# A nanobody against a Bacteroidota histidine kinase, mutation by mutation

The target is a histidine kinase from Bacteroidota, and the sequence below may be only one domain of it. Histidine kinases are signaling enzymes that phosphorylate themselves on a histidine and then pass the phosphate to a partner protein.

Target: MKITTDKIISIIAHDLKDPLSAIAGISDILIHNWVDFSDDEKMDILNEIRDTSDATYKMLNDLLDWNKKLNAYSAPERKVFNAGEGIRRLVKTKAMNLKRKSIRLENRIPVELMVKGDLNMFEAIFRNLLGNAIKSCNEGGSVNITADRSDSFYRFCIADDGIGMTHRQIDILFSRAGNTSRKSLPSSYGNGFGLILCKDFIEMQGGQLWAESEEGKGTRVYFTFPASDL

The binder is a nanobody, a single antibody domain with three variable loops (CDR1, CDR2 and CDR3).

Starting binder: QVQLVESGGGLVQAGDSLRLSCAASGLTFSRYLMGWFRQAPGREREFVASIDRSGTTYYGTDSVKGRFAISRDNAKNTMYLQMNSLKPEDTAVYYCAADDYDSKFGDVEYWGQGTQVTVSS

Predicted structure:
Amino acid sequence: MKITTDKIISIIAHDLKDPLSAIAGISDILIHNWVDFSDDEKMDILNEIRDTSDATYKMLNDLLDWNKKLNAYSAPERKVFNAGEGIRRLVKTKAMNLKRKSIRLENRIPVELMVKGDLNMFEAIFRNLLGNAIKSCNEGGSVNITADRSDSFYRFCIADDGIGMTHRQIDILFSRAGNTSRKSLPSSYGNGFGLILCKDFIEMQGGQLWAESEEGKGTRVYFTFPASDL
Amino acid sequence: QVQLVESGGGLVQAGDSLRLSCAASGLTFSRYLMGWFRQAPGREREFVASIDRSGTTYYGTDSVKGRFAISRDNAKNTMYLQMNSLKPEDTAVYYCAADDYDSKFGDVEYWGQGTQVTVSS
Repeated sequence: MKITTDKIISIIAHDLKDPLSAIAGISDILIHNWVDFSDDEKMDILNEIRDTSDATYKMLNDLLDWNKKLNAYSAPERKVFNAGEGIRRLVKTKAMNLKRKSIRLENRIPVELMVKGDLNMFEAIFRNLLGNAIKSCNEGGSVNITADRSDSFYRFCIADDGIGMTHRQIDILFSRAGNTSRKSLPSSYGNGFGLILCKDFIEMQGGQLWAESEEGKGTRVYFTFPASDL
Repeated sequence: QVQLVESGGGLVQAGDSLRLSCAASGLTFSRYLMGWFRQAPGREREFVASIDRSGTTYYGTDSVKGRFAISRDNAKNTMYLQMNSLKPEDTAVYYCAADDYDSKFGDVEYWGQGTQVTVSS
């Protein structure tokens, strides 16, 4: 386990303080200037408070769930399994979001693609990375899933034609700079906690996680996972 | 504790109608993308229909579209599936599904236990 409970608590304390402070500040402004705002402005402010509160509550639940999952997966259970079949099942569970955004998804993974590692970790990795791609994708856009063999590893790629990322955003998401403010992350990546878990799970398998992206030109996220002959 | 409870299934003849209900508790229902999936014996679970928080509806196949109508009542925390002109191939266990738009994995977060629909010829 690469992330300790103390590190997760430090992230929670830092990343919860800002939105809670914002809620308090916005509420105070509304209370003390009530008569100065139109009804539309009051509703806009109230909606911002609600949205920030919901996001903060979700962040707390995500962090608690990540901590529980990290502790539950402290020792990977390595087995040979069919990643191709697993990816097909995961794609079907995204049907509601794919249909809602009119996203064309092309799964080019062979029906049989055998890997060796922890099945639950693989599913968590792929589910998270695919979810990020769908969130980043524009309405009517596309997502492409591919894999190729590189030495003893398969290299998986999840590519979207969405909003993309700046070089700075890539560094924040895919580096271990723990003190960088997560406020500068793209909204489609939330607080980045999912990627932290993915990176840890991938590294437990001996793999790597990275991305290639340019703002306005979509993102390709890569990870490696051992082929079944390891 | 989040619960999704399906009801309204049963045995009917081809051409009949059924209305399924999904009562939700333990979540802020109005914020969720709600949907129906079905699973026939020996088959994988498949998407049937969904409805987002604005009330926009989405359907899985053309054969479902036009025969099935999904709706939601946020005041009652309930989602419905009106199934008309039922065919034997609609025989399946129907599952209620809830997906938070901001879920950390981007898939169905909660499932119901399912309700059986059987359409005899």

Residue numbers simply count along each chain as shown, so they won't match standard antibody numbering. The structures are computed models, and every verdict on binding is likewise a prediction, drawn from how good the modeled interface looked; nothing here was measured.

## The site and the starting interface

The starting design sat on a mostly helical surface of the target with many positive charges: K92, K94, K99, R100, R127 and K135. M96 offered a greasy spot among them, while D62 and D65 added some negative charge.

On the binder, L33 in CDR1, S50 in CDR2 and the framework residues F37 and F47 all gathered on the target's M96. Y58 in CDR2 lay against the target's K99 and R100. E44 in the framework paired with K92. From CDR3, D100 formed a salt bridge with K58, D107 formed one with R127, and K104 reached D65. Each trial below changed one residue in the best design so far, which at first was this starting design.

## CDR1 and CDR2 over M96 and R100

Trial 1 was the mutation D52I, in CDR2. With it applied, binding to the target was presumably much reduced, so the starting design remained the best. The binder's D52 had only grazed the target's R100. With I52 in its place, the model found no placement of the binder it could trust, so there are no new contacts to compare. One plausible reason is charge: aspartate is negative and suits a neighborhood containing a positive arginine, while isoleucine has no charge to offer.

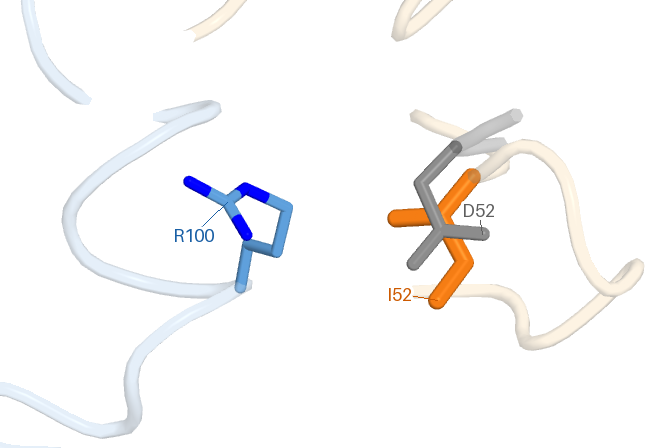
Close-up of D52I, with the old side chain in gray, the new one in orange and the target's R100 in blue. Throughout, dashed lines are the polar contacts of just the one model drawn; the text counts only contacts that most of the models share.

Trial 2 was L33V, in CDR1. As a binder of the target, this variant was predicted to be far worse than the best design so far, and it was dropped. L33 had lain against the target's M96, N97 and R100. With V33, the model again gave no dependable pose. Valine is also greasy but smaller, so it may have filled this spot less well; without a reliable pose, that is only an inference.

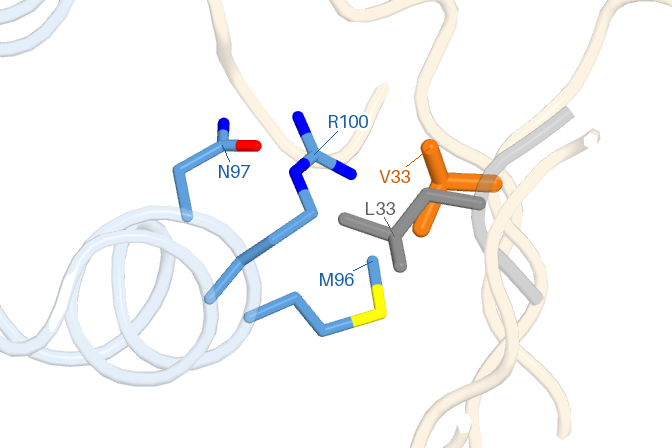
Close-up of L33V, with the target's M96, N97 and R100.

## The tip of CDR3

Trial 3 was K104Y, in CDR3. The variant's predicted affinity for the target increased, and Y104 was carried forward. K104 had touched the target's D62 and D65 and formed a salt bridge with D65. Y104 gave up that charge pair. In return its side chain hydrogen-bonded to D15 and N191 and packed against M59, D62, N191 and F193, while its backbone hydrogen-bonded to D62.

The whole pose shifted as well. R31 lost its salt bridge with D54, and two backbone hydrogen bonds from CDR3, S103 to K135 and F105 to K94, disappeared. Tyrosine can both pack and hydrogen-bond, which probably suited this mixed surface better than a single charge pair, though the shift makes it hard to credit the side chain alone.

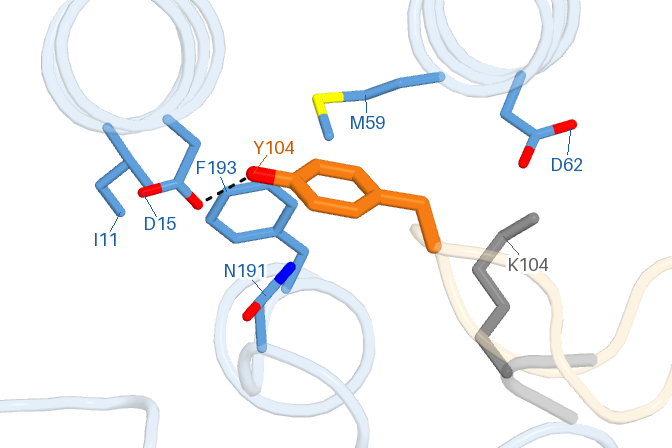
Close-up of K104Y, with the old binder laid onto the new pose and the target's I11, D15, M59, D62, N191 and F193.

## The far end of CDR3, beside K94 and T93

Trial 4 was E109F, near the end of CDR3. Mutating the best design so far by E109F was predicted to make it bind the target more strongly, and F109 joined Y104 in the new best. E109 had formed a salt bridge with the target's K94. F109 gave that up and packed against T93 instead.

Around it, the binder's D107 gained a salt bridge with K135, while F37 lost its contact with T93, F47 lost A95, and D99 lost a hydrogen bond to N97. The likeliest reading is that an aromatic ring was worth more here than the charge pair, perhaps helped by D107's new partner.

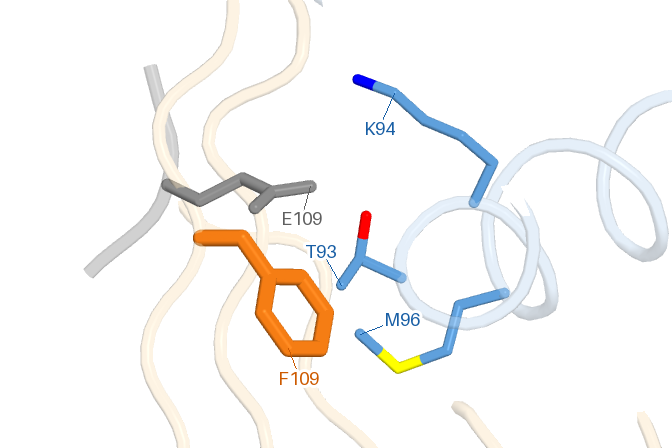
Close-up of E109F, with the target's T93, K94 and M96.

## The CDR2 rim and the body of CDR3

Trial 5 was T56K, in CDR2. Predicted affinity class: unaltered, so the best design so far stayed as it was. Neither T56 nor K56 held any steady contact with the target. That fits a position outside the working interface, where even a new positive charge changed little.

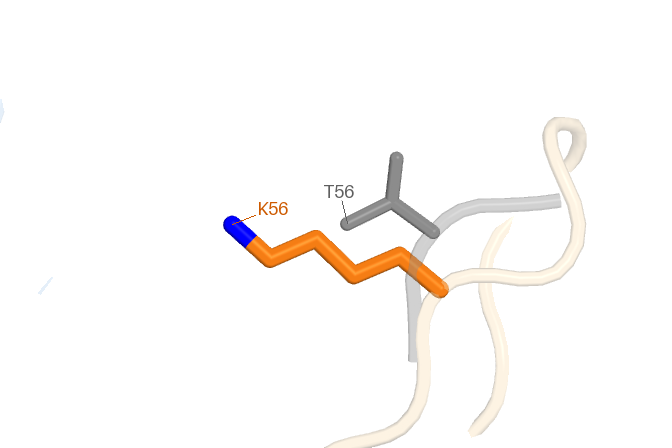
Close-up of T56K, where no target residue is close enough to be drawn.

Trial 6 was Y101Q, in CDR3. With this mutation, binding to the target was presumably maintained, and Y101 was kept. Y101 had packed against the target's N97 and R100, with its backbone hydrogen-bonded to K135. Q101 kept N97 and the backbone bond but exchanged R100 for K135. Nearby, D99 regained its hydrogen bond to N97 and A97 lost M96. The aromatic ring therefore seemed dispensable here, probably because glutamine is long enough to make comparable contacts.

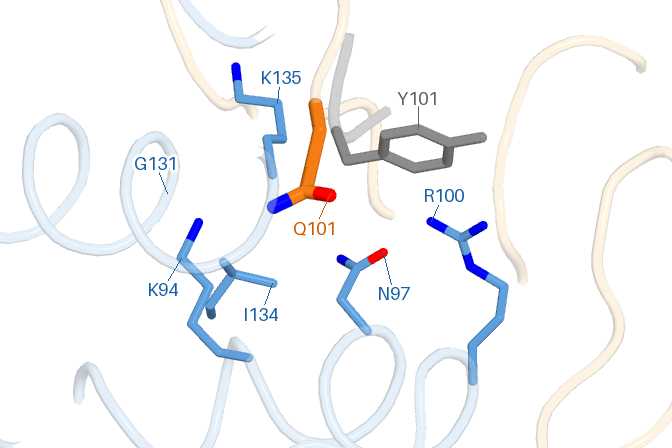
Close-up of Y101Q, with the target's K94, N97, R100, G131, I134 and K135.

Trial 7 was F105G, also in CDR3. Regarding the target, this variant was predicted to be a worse binder than the best design so far, and F105 stayed. In the current pose, F105 sat among the target's I12, D62, L63, W66 and F193, a largely greasy pocket. G105 left that pocket and made only fleeting contact with residues around N128 and K135.

Its neighbors changed too. Y104 lost M59 and D107 lost its salt bridge with K94, although S103 gained a backbone hydrogen bond to K135. Glycine has no side chain with which to fill a pocket, which probably accounts for much of the loss.

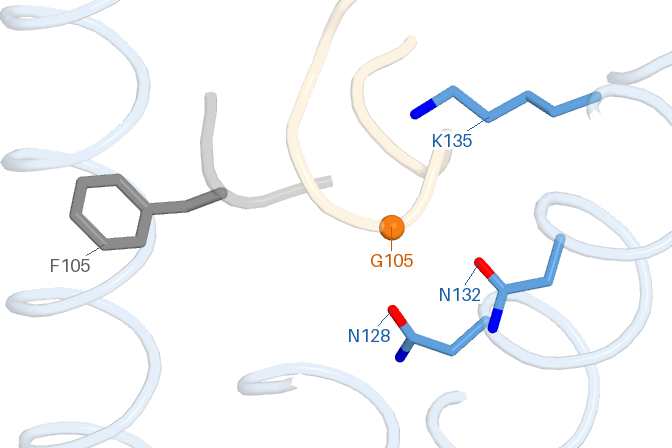
Close-up of F105G, with the old binder laid onto the new pose and the target's N128, N132 and K135.

Trial 8 was F105E, at the same position. The variant's predicted affinity for the target decreased, and F105 stayed again. E105 did find a salt bridge with the target's K69, but it also sat close to D65, which carries the same negative charge. The packing that F105 had made was gone, and Y104 lost its hydrogen bond to D15, its contact with M59 and its backbone bond to D62. A charged side chain was probably a poor substitute for a ring in greasy surroundings, even with a lysine in reach.

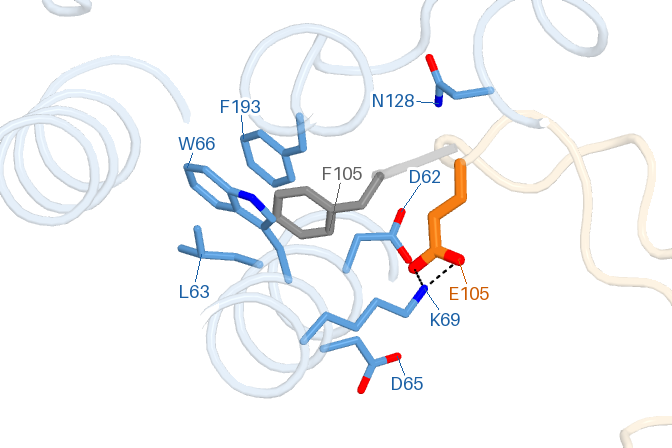
Close-up of F105E, with the target's D62, L63, D65, W66, K69, N128 and F193.

Trial 9 was D107Q, a little further along CDR3. If the best design so far were mutated by D107Q, it would be expected to bind the target just as strongly; D107 was retained. D107 had formed salt bridges with the target's K94 and K135. Q107 made neither and packed against R127 instead. The new contact may have offset the lost charge pairs, so those bridges looked helpful at most, not essential.

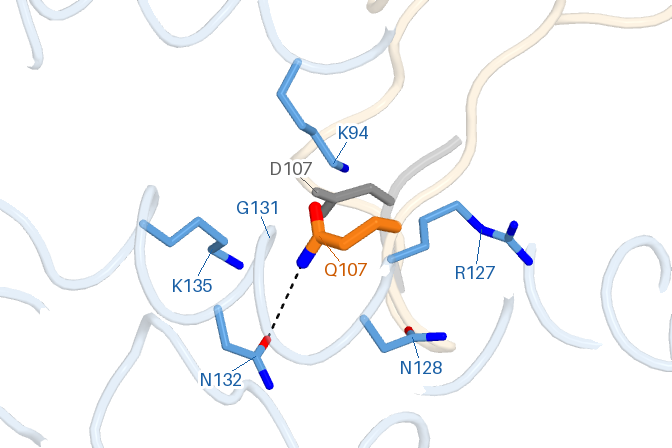
Close-up of D107Q, with the target's K94, R127, N128, G131, N132 and K135.

## CDR2 facing M96 and K99

Trial 10 was S50R, in CDR2. Predicted affinity class: badly compromised, and S50 stayed. S50 had rested against the target's M96. With R50, the model gave no placement worth trusting. Arginine is much larger than serine and brings a positive charge toward K99 and R100, so crowding, repulsion or both could be to blame.

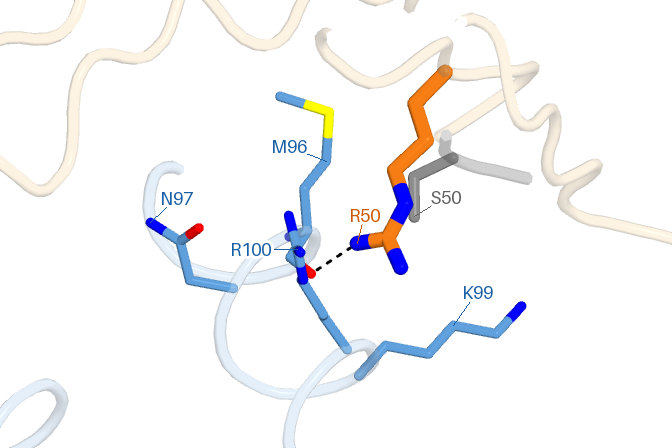
Close-up of S50R, with the target's M96, N97, K99 and R100.

Trial 11 was Y59F, also in CDR2. With it applied, binding to the target was presumably maintained, and the best design so far was left unchanged. The contact at this position was a hydrogen bond from the binder's backbone to the target's K99, and it was present with either residue. Removing the tyrosine's hydroxyl left that bond in place, which fits the flat result.

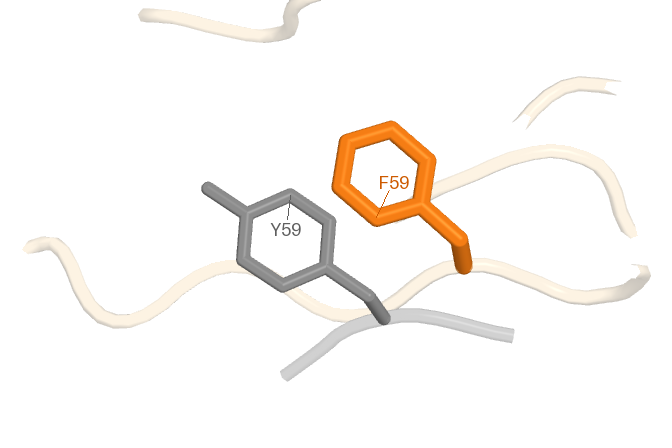
Close-up of Y59F, where no target residue is close enough to be drawn.

## Position 109 beside T93

Trial 12 was F109Y, at the position changed in trial 4. Against this target, the variant was predicted to be a worse binder than the best design so far, and F109 stayed. On contacts alone this is puzzling. Y109 kept the packing against the target's T93, added M96, and its side chain hydrogen-bonded to the backbone of T93. The listed contacts do not explain the drop.

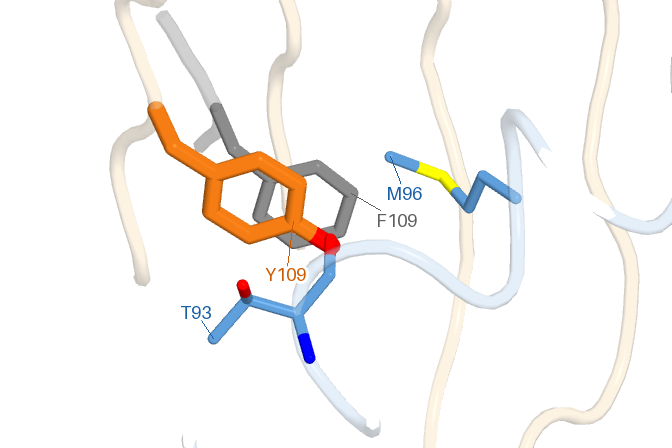
Close-up of F109Y, with the target's T93 and M96.

Trial 13 was F109D, at the same position. The variant's predicted affinity for the target fell sharply, and F109 was kept once more. D109 held no steady contact with the target, and the pose shifted. R31 moved away from K58 and L33 lost N97, while F47 regained A95, and D99 and S103 regained hydrogen bonds to N97 and K135. Aspartate is small and charged, so it probably could not replace the packing of a phenylalanine ring.

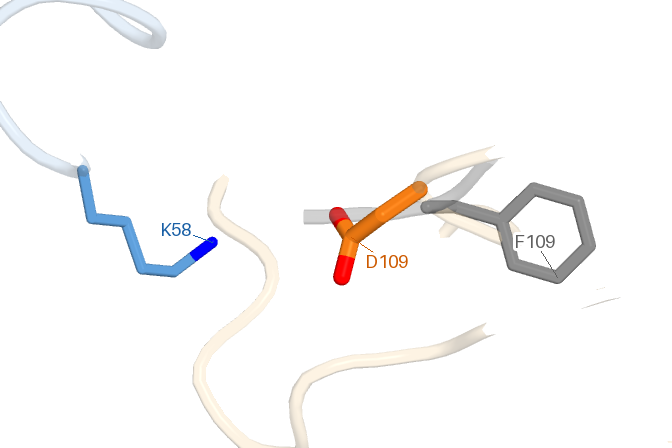
Close-up of F109D, with the old binder laid onto the new pose and the target's K58.

## Back to the M96 patch

Trial 14 was S50L, in CDR2. Mutating the best design so far by S50L was predicted to make it bind the target less strongly, so S50 remained. L50 kept M96 and even added K99, but the neighboring Y58 lost its own contact with K99. The bulkier side chain may have intruded on space that Y58 was using.

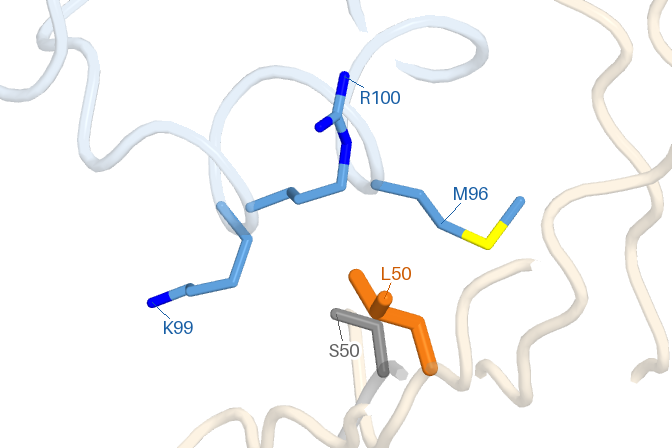
Close-up of S50L, with the target's M96, K99 and R100.

Trial 15 was D52Y, the second mutation tried at position 52. Predicted affinity class: badly compromised, and D52 stayed. Y52 made more contacts than D52 had, packing against the target's R100 and hydrogen-bonding through its side chain to the backbone of M96. Meanwhile L33 lost N97, A97 lost M96 and Y101 lost R100. As with D52I, the negative charge near R100 was gone, which may be the common thread.

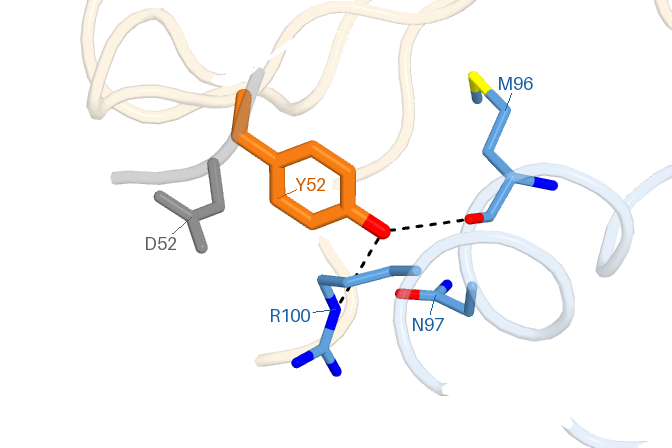
Close-up of D52Y, with the target's M96, N97 and R100.

Trial 16 was S50Y, again in CDR2. With it applied, binding to the target was presumably much reduced, and S50 was retained. Y50 still touched M96, but F37 lost M96, L33 lost N97 and Y58 lost K99. New contacts from Y101 to K135 and from D107's backbone to N128 did not make up for this. Size is again the likely problem, since a large ring here came with losses all around it.

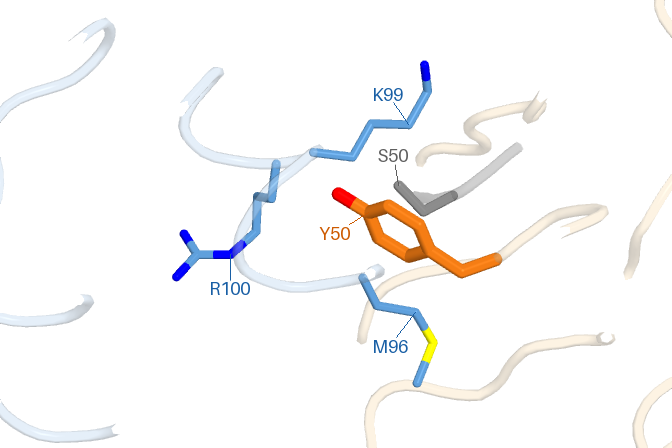
Close-up of S50Y, with the target's M96, K99 and R100.

Trial 17 was M34W, in CDR1. For this target, the variant was predicted to be as good a binder as the best design so far, and M34 was kept. Both M34 and W34 only brushed the target's M96, and the one change nearby was that A97 lost its contact with M96. A residue with so little contact probably had little influence.

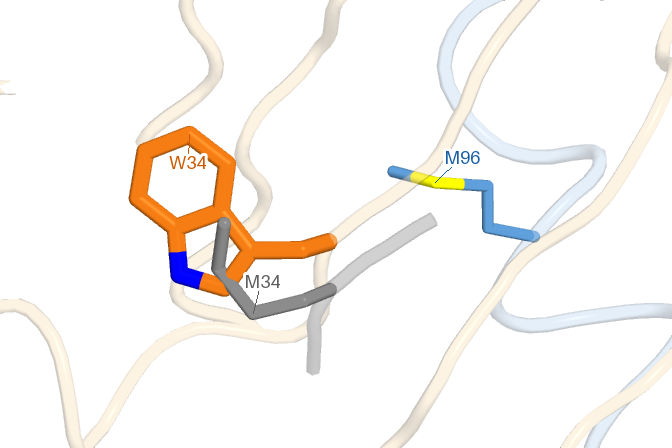
Close-up of M34W, with the target's M96.

## The final design

The best design overall was the starting nanobody with K104Y and E109F. It was predicted to bind far better than the start, with moderate confidence in the modeled interface.

Final binder: QVQLVESGGGLVQAGDSLRLSCAASGLTFSRYLMGWFRQAPGREREFVASIDRSGTTYYGTDSVKGRFAISRDNAKNTMYLQMNSLKPEDTAVYYCAADDYDSYFGDVFYWGQGTQVTVSS

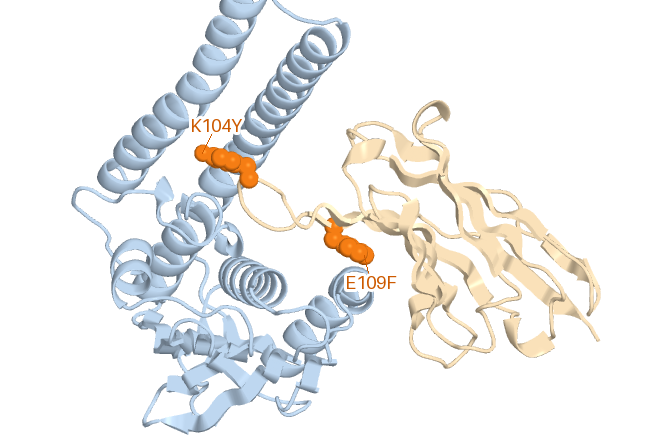
The whole final complex, with the target in pale blue, the binder in pale orange and the side chains that differ from the start as orange spheres.

## What this target wants from a binder

The predictions favor a CDR3 that brings aromatic side chains to two places. At position 105, phenylalanine suited the pocket formed by I12, L63, W66 and F193, and neither glycine nor glutamate could replace it. At 104, tyrosine did better than lysine by combining packing with hydrogen bonds to D15 and N191, though the pose moved at the same time. At 109, beside T93, phenylalanine beat glutamate, tyrosine and aspartate, so a plain ring is the safest choice, even if the tyrosine result remains unexplained.

Around M96, the predictions favor a close fit. Leucine at 33 should not be trimmed to valine, and position 50 should stay small, since arginine, leucine and tyrosine all did worse than serine. Keep aspartate at 52: both uncharged replacements were predicted to be far worse, despite its slight contact with R100.

Other positions look more forgiving. Single changes at 34, 56, 59, 101 and 107 made little predicted difference, so they are reasonable places to adjust other properties. F37, F47, Y58, E44 and D100 also touch the target in the final model, but they were never varied, so their importance is untested.

The main things to avoid are bulk at position 50, charge in the pocket around F105, and judging a mutation by its own new contacts alone. Several variants here gained a contact and were still predicted to bind less well, often while neighboring residues lost theirs.